Side-chain changes in a nanobody designed against a phosphopantetheine-containing protein

The target is a phosphopantetheine-containing protein from Gammaproteobacteria, possibly a single domain of it: MHKHEFIALVEDFMDIKLTESAMSMQLVDLEGWDSLHAVRLLSELEMLTGHPVPIPAFLKANTLGDIHRLATLEEAL

The starting nanobody, numbered sequentially along its chain, is: QVQLVESGGGLVQAGDSLRLSCAASGLTSSNNRMGWFRQAPGREREFVASISTRGVTFYGTDSVKGRFAISRDNAKNTMYLQMNSLKPEDTAVYYCAANDYSSSGLPTYYWGQGTQVTVSS

In silico complex, binder last:
Amino acid sequence: MHKHEFIALVEDFMDIKLTESAMSMQLVDLEGWDSLHAVRLLSELEMLTGHPVPIPAFLKANTLGDIHRLATLEEAL
Amino acid sequence: QVQLVESGGGLVQAGDSLRLSCAASGLTSSNNRMGWFRQAPGREREFVASISTRGVTFYGTDSVKGRFAISRDNAKNTMYLQMNSLKPEDTAVYYCAANDYSSSGLPTYYWGQGTQVTVSS
Repeated sequence: MHKHEFIALVEDFMDIKLTESAMSMQLVDLEGWDSLHAVRLLSELEMLTGHPVPIPAFLKANTLGDIHRLATLEEAL
Repeated sequence: QVQLVESGGGLVQAGDSLRLSCAASGLTSSNNRMGWFRQAPGREREFVASISTRGVTFYGTDSVKGRFAISRDNAKNTMYLQMNSLKPEDTAVYYCAANDYSSSGLPTYYWGQGTQVTVSS
């Protein structure tokens, strides 16, 4: 999954506007982000990639870029 | 109760077009994403395309993106997949799916029963 596709997914699902600099933005600073949004994003990534995202690694993510890297690694498998 | 009913599959020749439809009933959220997946015999299910209620689309591979077009009619809760320039490699069972973003709970993914698409050379 390319960066711009990942950003578009987050924009659509959260109904917000982002730039590529948002990839290094802390999740705690992302307006409206919470644990329900995290679970929903995990569900979308699993469905779009066809593979589960590792829960322990997902829980350690601090930025959108961290989450994107997890989704990209799962596609490589 | 969410139900997804696929239609439009069939047997066609390489180069032909088909249009798949997925009629959804019982989706409770005004914010959802519908998609198409396919599974050929002996292969894992693969993502083809998806579209949200806002019209934001994703495609699985570049070869699909150039030949297939996803759309939806929110008033009818119906999603479509226009498949052009079909190849024998596109032969699979095509499944409709929906991710309903219920405000009160965890996301729930729903699956249709599938429609067969067969492309002969």

All structures and binding outcomes described here are computed predictions, not experimental measurements.

The first design combines V56L in CDR2 with Y101F, S103Y and Y109F in CDR3. On the target, Val56 contacts Asp12, Tyr101 hydrogen-bonds to Glu44, Ser103 grazes Leu36 and Arg40, and Tyr109 rests against Met47. Predicted binding is enhanced, and this design becomes the parent sequence. Leu56 extends to the target's Ala8, Phe101 moves against Arg40 and Ser43, and Phe109 adds Ser43, while Tyr103 finds no stable contact. Broader nonpolar coverage of the target's helices may outweigh the lost hydrogen bonds, though no single change can be credited.

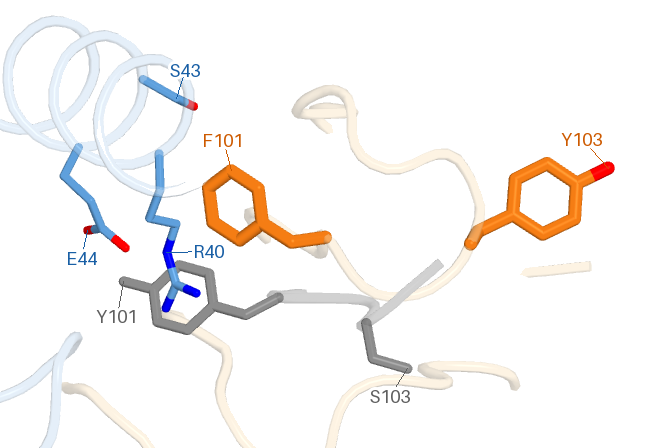
Y101F and S103Y near target Arg40, Ser43 and Glu44, with old side chains gray, new ones orange and target residues blue. Only one of the repeated predictions is pictured each time, with dashes for its possible hydrogen bonds; the discussion ignores those that don't recur across predictions.

The next design carries S50E, R54P and F58W in CDR2, together with F101V. Ser50 lies at the edge of the target's Leu48, Arg54 bonds to Asp12 and Asp15, Phe58 covers Glu5, Leu9 and Leu48, and Phe101 meets Arg40 and Ser43. With these changes, the binder is expected to attach far less firmly, and they are discarded. The variant cannot be placed reliably on the target, so its contacts are unknown. Removing a positive charge and adding a negative one near acidic residues may contribute, as may proline's restricted backbone or tryptophan's bulk.

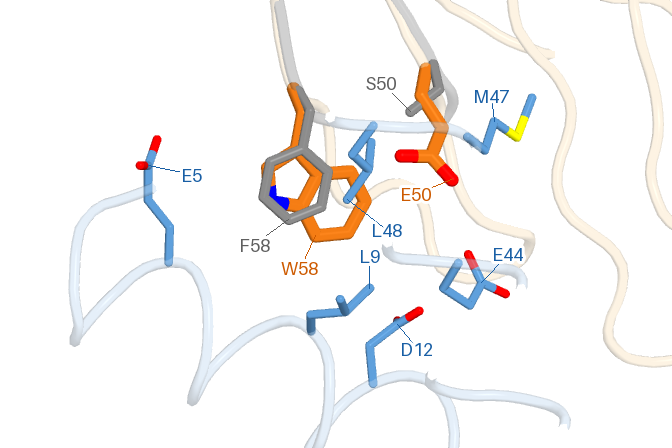
F58W and S50E laid onto the parent's pose, with target Glu5, Leu9, Asp12, Glu44, Met47 and Leu48.

Y103S restores the original CDR3 serine in place of a tyrosine that has no persistent contact. The variant is predicted to bind about equally well, and the parent sequence keeps Tyr103. Serine is likewise unengaged, suggesting that this position contributed little to the earlier gain.

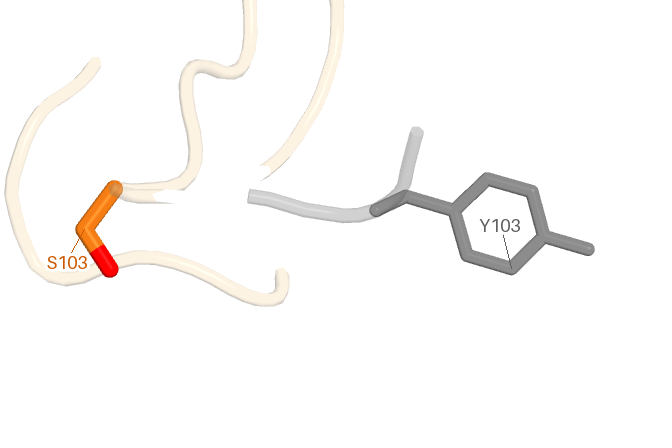
Y103S with the old binder laid onto the new pose, where no target residue is close enough to be drawn.

Here G35V is examined, at a CDR1 glycine that only brushes the target's Met47. Predicted binding is diminished, and the change is dropped. Val35 and the binder's Asn99 now contact Met47, but the binder's Arg33 loses it. The added side chain may take up room that the methionine needs to settle against the binder.

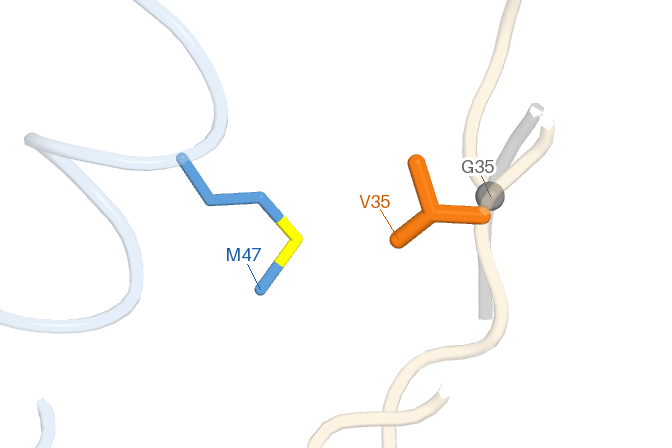
G35V beside target Met47.

F101D puts a carboxylate in place of the ring that lies against the target's Arg40 and Ser43. Carrying it, the binder is predicted to attach with about equal firmness, so the parent sequence stands. Asp101 has only marginal contact with Arg40 and forms no salt bridge, while the binder's Pro107 regains contact with that arginine. An aromatic ring at position 101 therefore appears dispensable in this background.

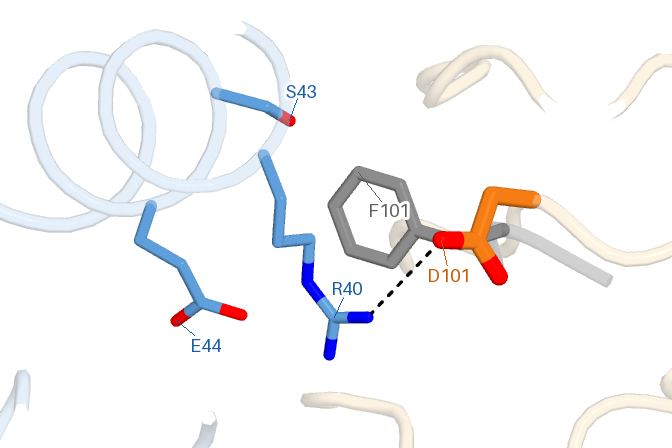
F101D with target Arg40, Ser43 and Glu44.

S52R and P107Y enlarge a CDR2 serine that hydrogen-bonds to the target's Asp12 and a CDR3 proline that sits against Val39 and Ser43. The variant is predicted to bind worse and is set aside. Arg52 forms salt bridges with the target's Asp12 and Glu44 and touches Phe13, but the binder's Arg33 loses its own bridge to Asp12, and Arg54 loses some contact there. Tyr107 retains only the target's Ser43. The new arginine may simply compete with its neighbours, although losing contact with Val39 could also matter.

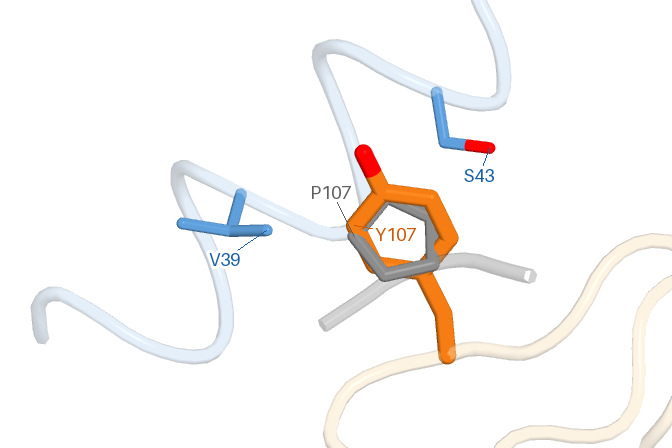
P107Y with target Val39 and Ser43.

The following design pairs R54L with F101S. Arg54 hydrogen-bonds to the backbone of the target's Asp12 and forms a salt bridge with Asp15, while Phe101 lies against Arg40 and Ser43. Modelled binding is diminished, and neither change is retained. Leu54 still touches Asp12 but can make neither polar interaction, and new hydrogen bonds from Ser101 to Arg40 and from the binder's Asn31 to the Asp12 backbone do not compensate. Since position 101 tolerated aspartate, loss of the arginine is the likelier cause.

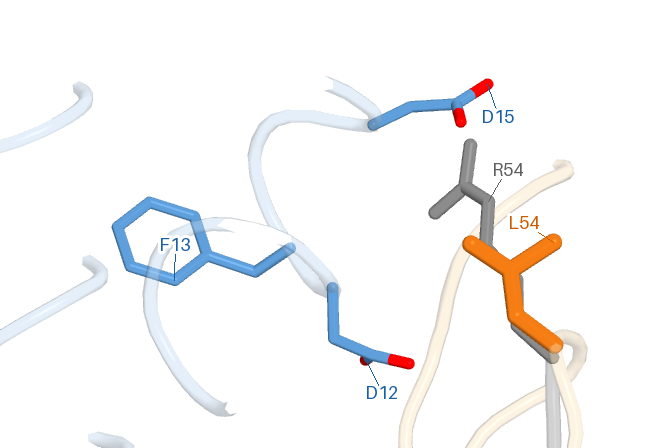
R54L with target Asp12, Phe13 and Asp15.

N99L replaces a CDR3 asparagine that, in the parent sequence, hydrogen-bonds to the target's Ser43. With this change, the binder is expected to attach more firmly, and the design becomes the new parent sequence. Leu99 lies against both Ser43 and Glu44. A nonpolar side chain of similar size may fit this helix face more snugly, and it avoids the cost of stripping water from an amide.

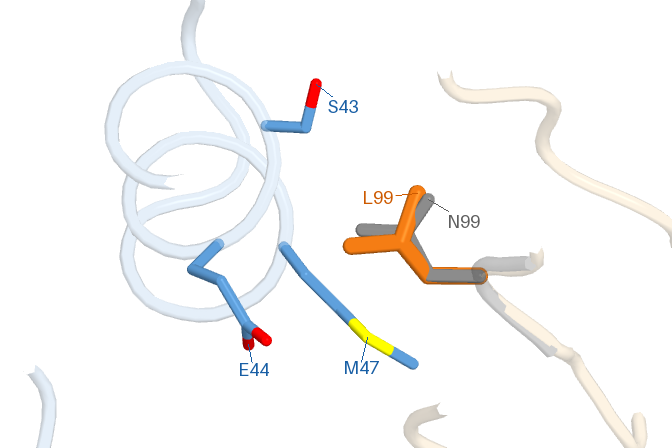
N99L with target Ser43, Glu44 and Met47.

L99Y and G105P alter that leucine, seated on the target's Ser43 and Glu44, and a CDR3 glycine that skims Leu36. The variant is expected to bind far worse and is not carried forward. Tyr99 keeps the leucine's partners and Pro105 lightly touches Leu36 and Val39, but the binder's Asn31 loses the hydrogen bonds it makes to the target's Phe13 backbone and Arg40 in the parent sequence. Either a bulky ring or a stiffened loop could shift the binder enough to disengage CDR1.

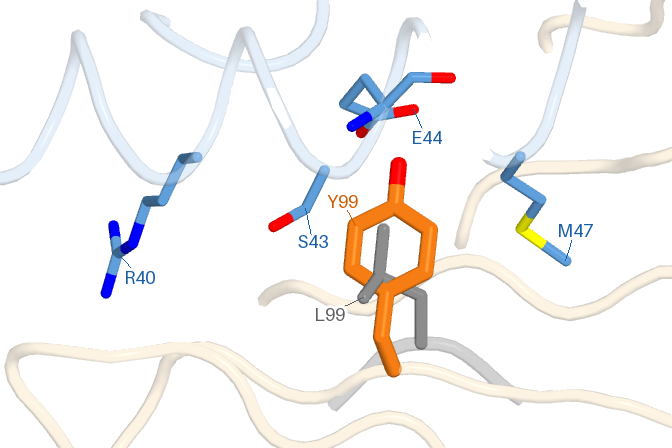
L99Y with target Arg40, Ser43, Glu44 and Met47.

Here F101Y and F109M are examined together. In the current parent sequence, Phe101 contacts the target's Arg40, and Phe109 contacts Glu46 and Met47. Predicted binding is enhanced, and both changes pass into the parent sequence. Tyr101 adds a hydrogen bond to Arg40, which the binder's Leu99 and Pro107 now also touch, while Met109 keeps only Met47. Closer enclosure of the arginine and a flexible nonpolar partner for Met47 are both plausible reasons, and this design does not separate them.

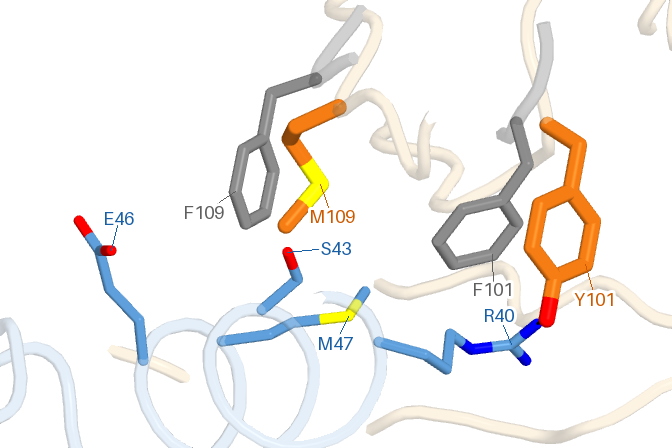
F109M and F101Y with target Arg40, Ser43, Glu46 and Met47.

N32D adds a negative charge at a CDR1 asparagine that has only glancing contact with the target's Arg40. Carrying it, the binder is predicted to attach less firmly, so Asn32 stays. Asp32 makes no lasting contact, and the binder's Leu99 and Pro107 leave Arg40 for Met47 and Ser43, respectively. The charge may be unwelcome near a largely acidic surface, or it may disturb the loops around Arg40.

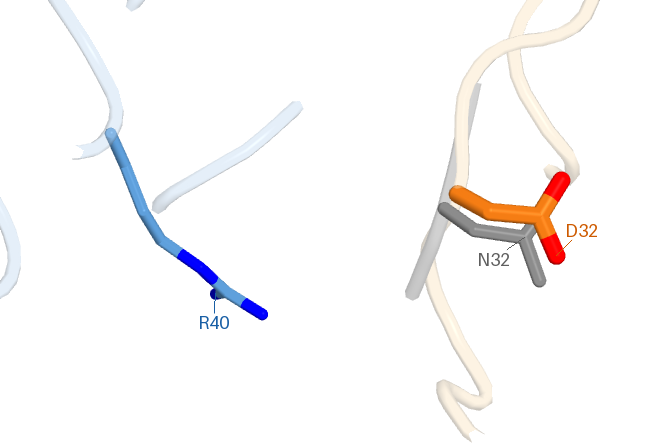
N32D near target Arg40.

S50N and L99I change a serine at the fringe of the target's Met47 and the leucine spanning Arg40, Ser43 and Glu44. The variant is predicted to bind far worse and is discarded. Asn50 and Ile99 both contact Met47, Ile99 no longer reaches Arg40, and the binder's Asn31 and Tyr101 lose their hydrogen bonds to that arginine. Isoleucine branches closer to the backbone and may fit poorly, or the amide may crowd Met47.

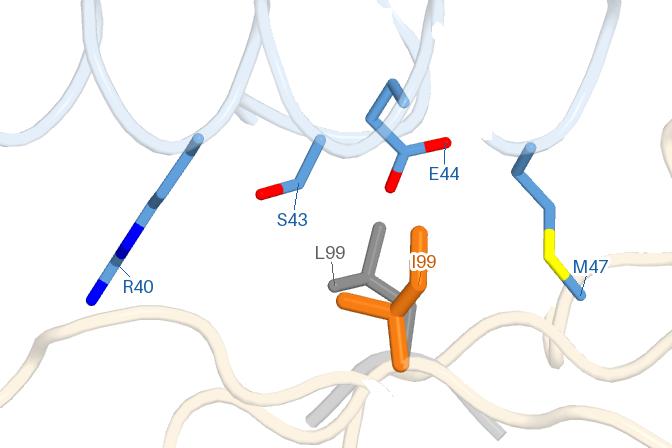
L99I with target Arg40, Ser43, Glu44 and Met47.

Here N31D is examined. Asn31 hydrogen-bonds to the backbone of the target's Phe13 and, through its own backbone, to Arg40. Predicted binding is sharply diminished, and the parent sequence is unchanged. Asp31 gains a salt bridge with Arg40, but both hydrogen bonds disappear and the binder's Leu99 and Pro107 lose contact with the arginine. Aspartate lacks the amide's hydrogen-bond donor, which may matter more here than an added charge pair.

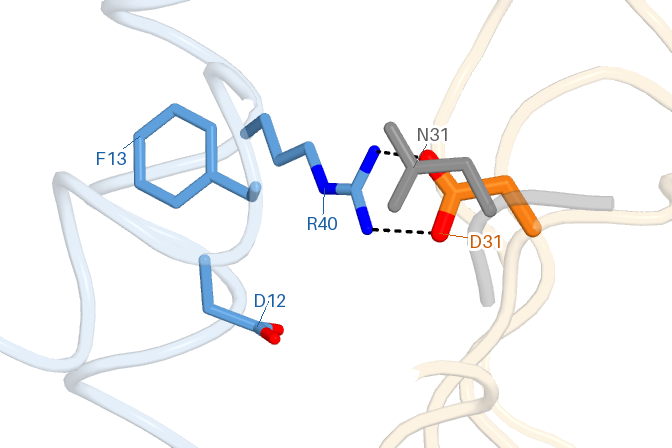
N31D with target Asp12, Phe13 and Arg40.

Y101F and P107G remove the hydroxyl from a tyrosine bonded to the target's Arg40 and the ring from a proline touching Val39 and Arg40. With both, the binder is expected to attach about as firmly, and the parent sequence is retained. Phe101 spreads across the target's Arg40, Ser43 and Glu44, and the Gly107 backbone hydrogen-bonds to Ser43. These contacts may offset the losses, which include the bond from the binder's Asn31 to Phe13. Neither hydroxyl nor proline seems essential.

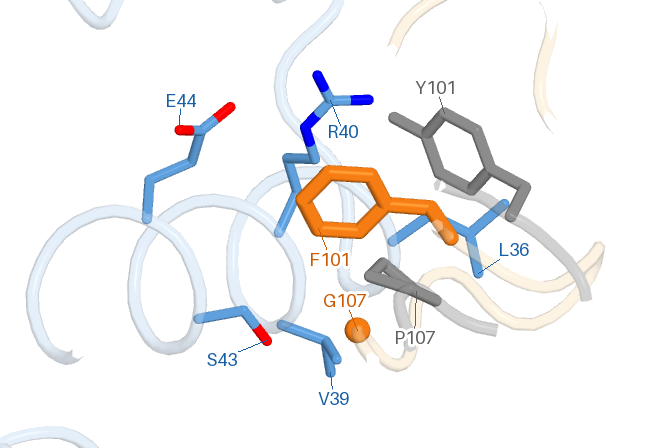
Y101F and P107G with target Leu36, Val39, Arg40, Ser43 and Glu44.

N31Q and R33Q both fall in CDR1, where Asn31 bonds to the target's Phe13 and Arg40, and Arg33 forms salt bridges with Asp12 and Glu44 while touching Met47. The variant is expected to bind worse and is not adopted. Gln31 only grazes Phe13, and Gln33 lies against Glu44 and Met47 without the salt bridges. The longer amide may be misplaced for bonding, and the lost positive charge may add to the penalty.

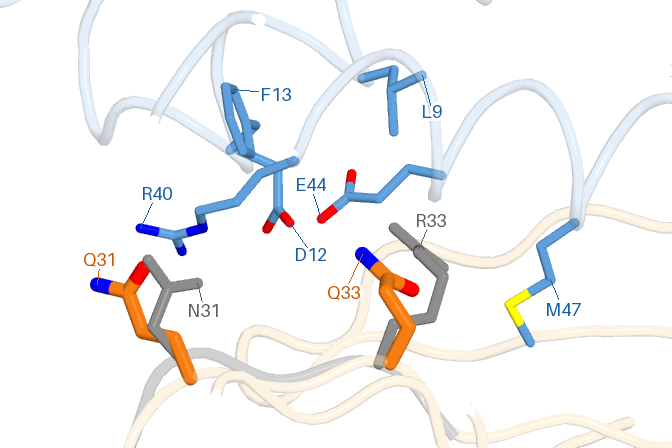
R33Q and N31Q with target Leu9, Asp12, Phe13, Arg40, Glu44 and Met47.

G35N introduces a polar side chain at the glycine bordering the target's Met47. Predicted binding is greatly diminished, and Gly35 is kept. Asn35 contacts Met47, but the binder's Asn31 loses both hydrogen bonds and Leu99 leaves the target's Arg40. Together with the valine result, this suggests there is little room here for a side chain, whether polar or nonpolar.

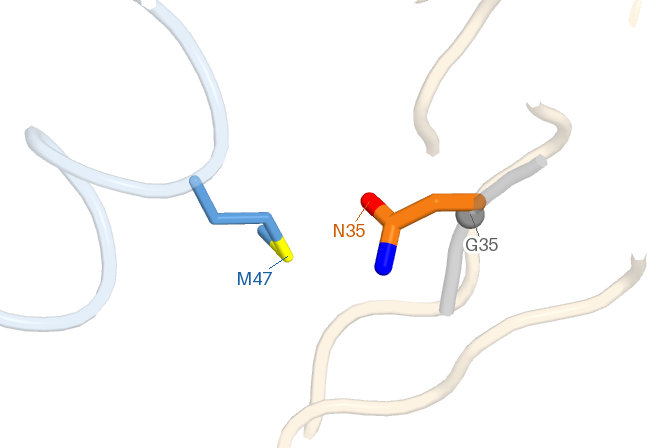
G35N beside target Met47.

The best design overall is the parent sequence established by F101Y and F109M. It differs from the start by V56L, N99L, S103Y and Y109M, has a confidently modelled interface, and is predicted to bind far better: QVQLVESGGGLVQAGDSLRLSCAASGLTSSNNRMGWFRQAPGREREFVASISTRGLTFYGTDSVKGRFAISRDNAKNTMYLQMNSLKPEDTAVYYCAALDYSYSGLPTMYWGQGTQVTVSS

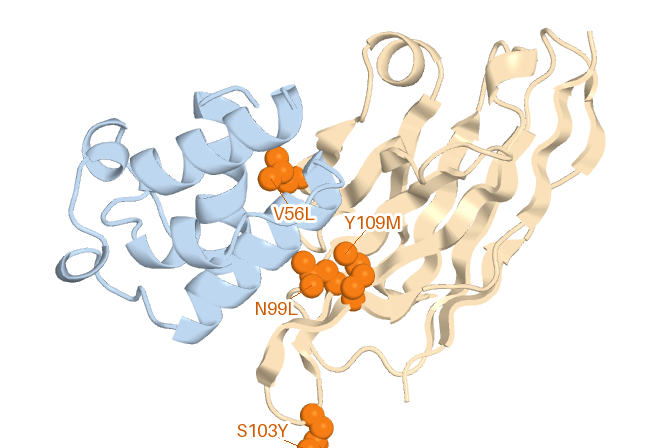
The final complex, with the target pale blue, the binder pale orange and side chains that differ from the start as orange spheres.

The predictions favor a binder that meets the target's acidic Asp12, Asp15 and Glu44 with arginines at positions 33 and 54, supported by a small hydrogen-bonding serine at 52. They favor asparagine at binder position 31 to engage the target's Phe13 backbone and Arg40, and leucine at 99 to lie along Arg40, Ser43 and Glu44. Nonpolar side chains complete the modelled interface, with the binder's Leu56 and Phe58 covering the helix from Glu5 to Asp12, and framework Phe37 and Phe47, with Met109, meeting the target's Met47 and Leu48. Binder positions 101 and 103 appear permissive.

The predictions disfavor valine or asparagine in place of the binder's Gly35, and aspartate at 31 or 32. Designs that remove either arginine, add another at 52, enlarge Ser50, or replace Leu99 with tyrosine or isoleucine are also predicted to bind worse, although each of these changes was tested only alongside others.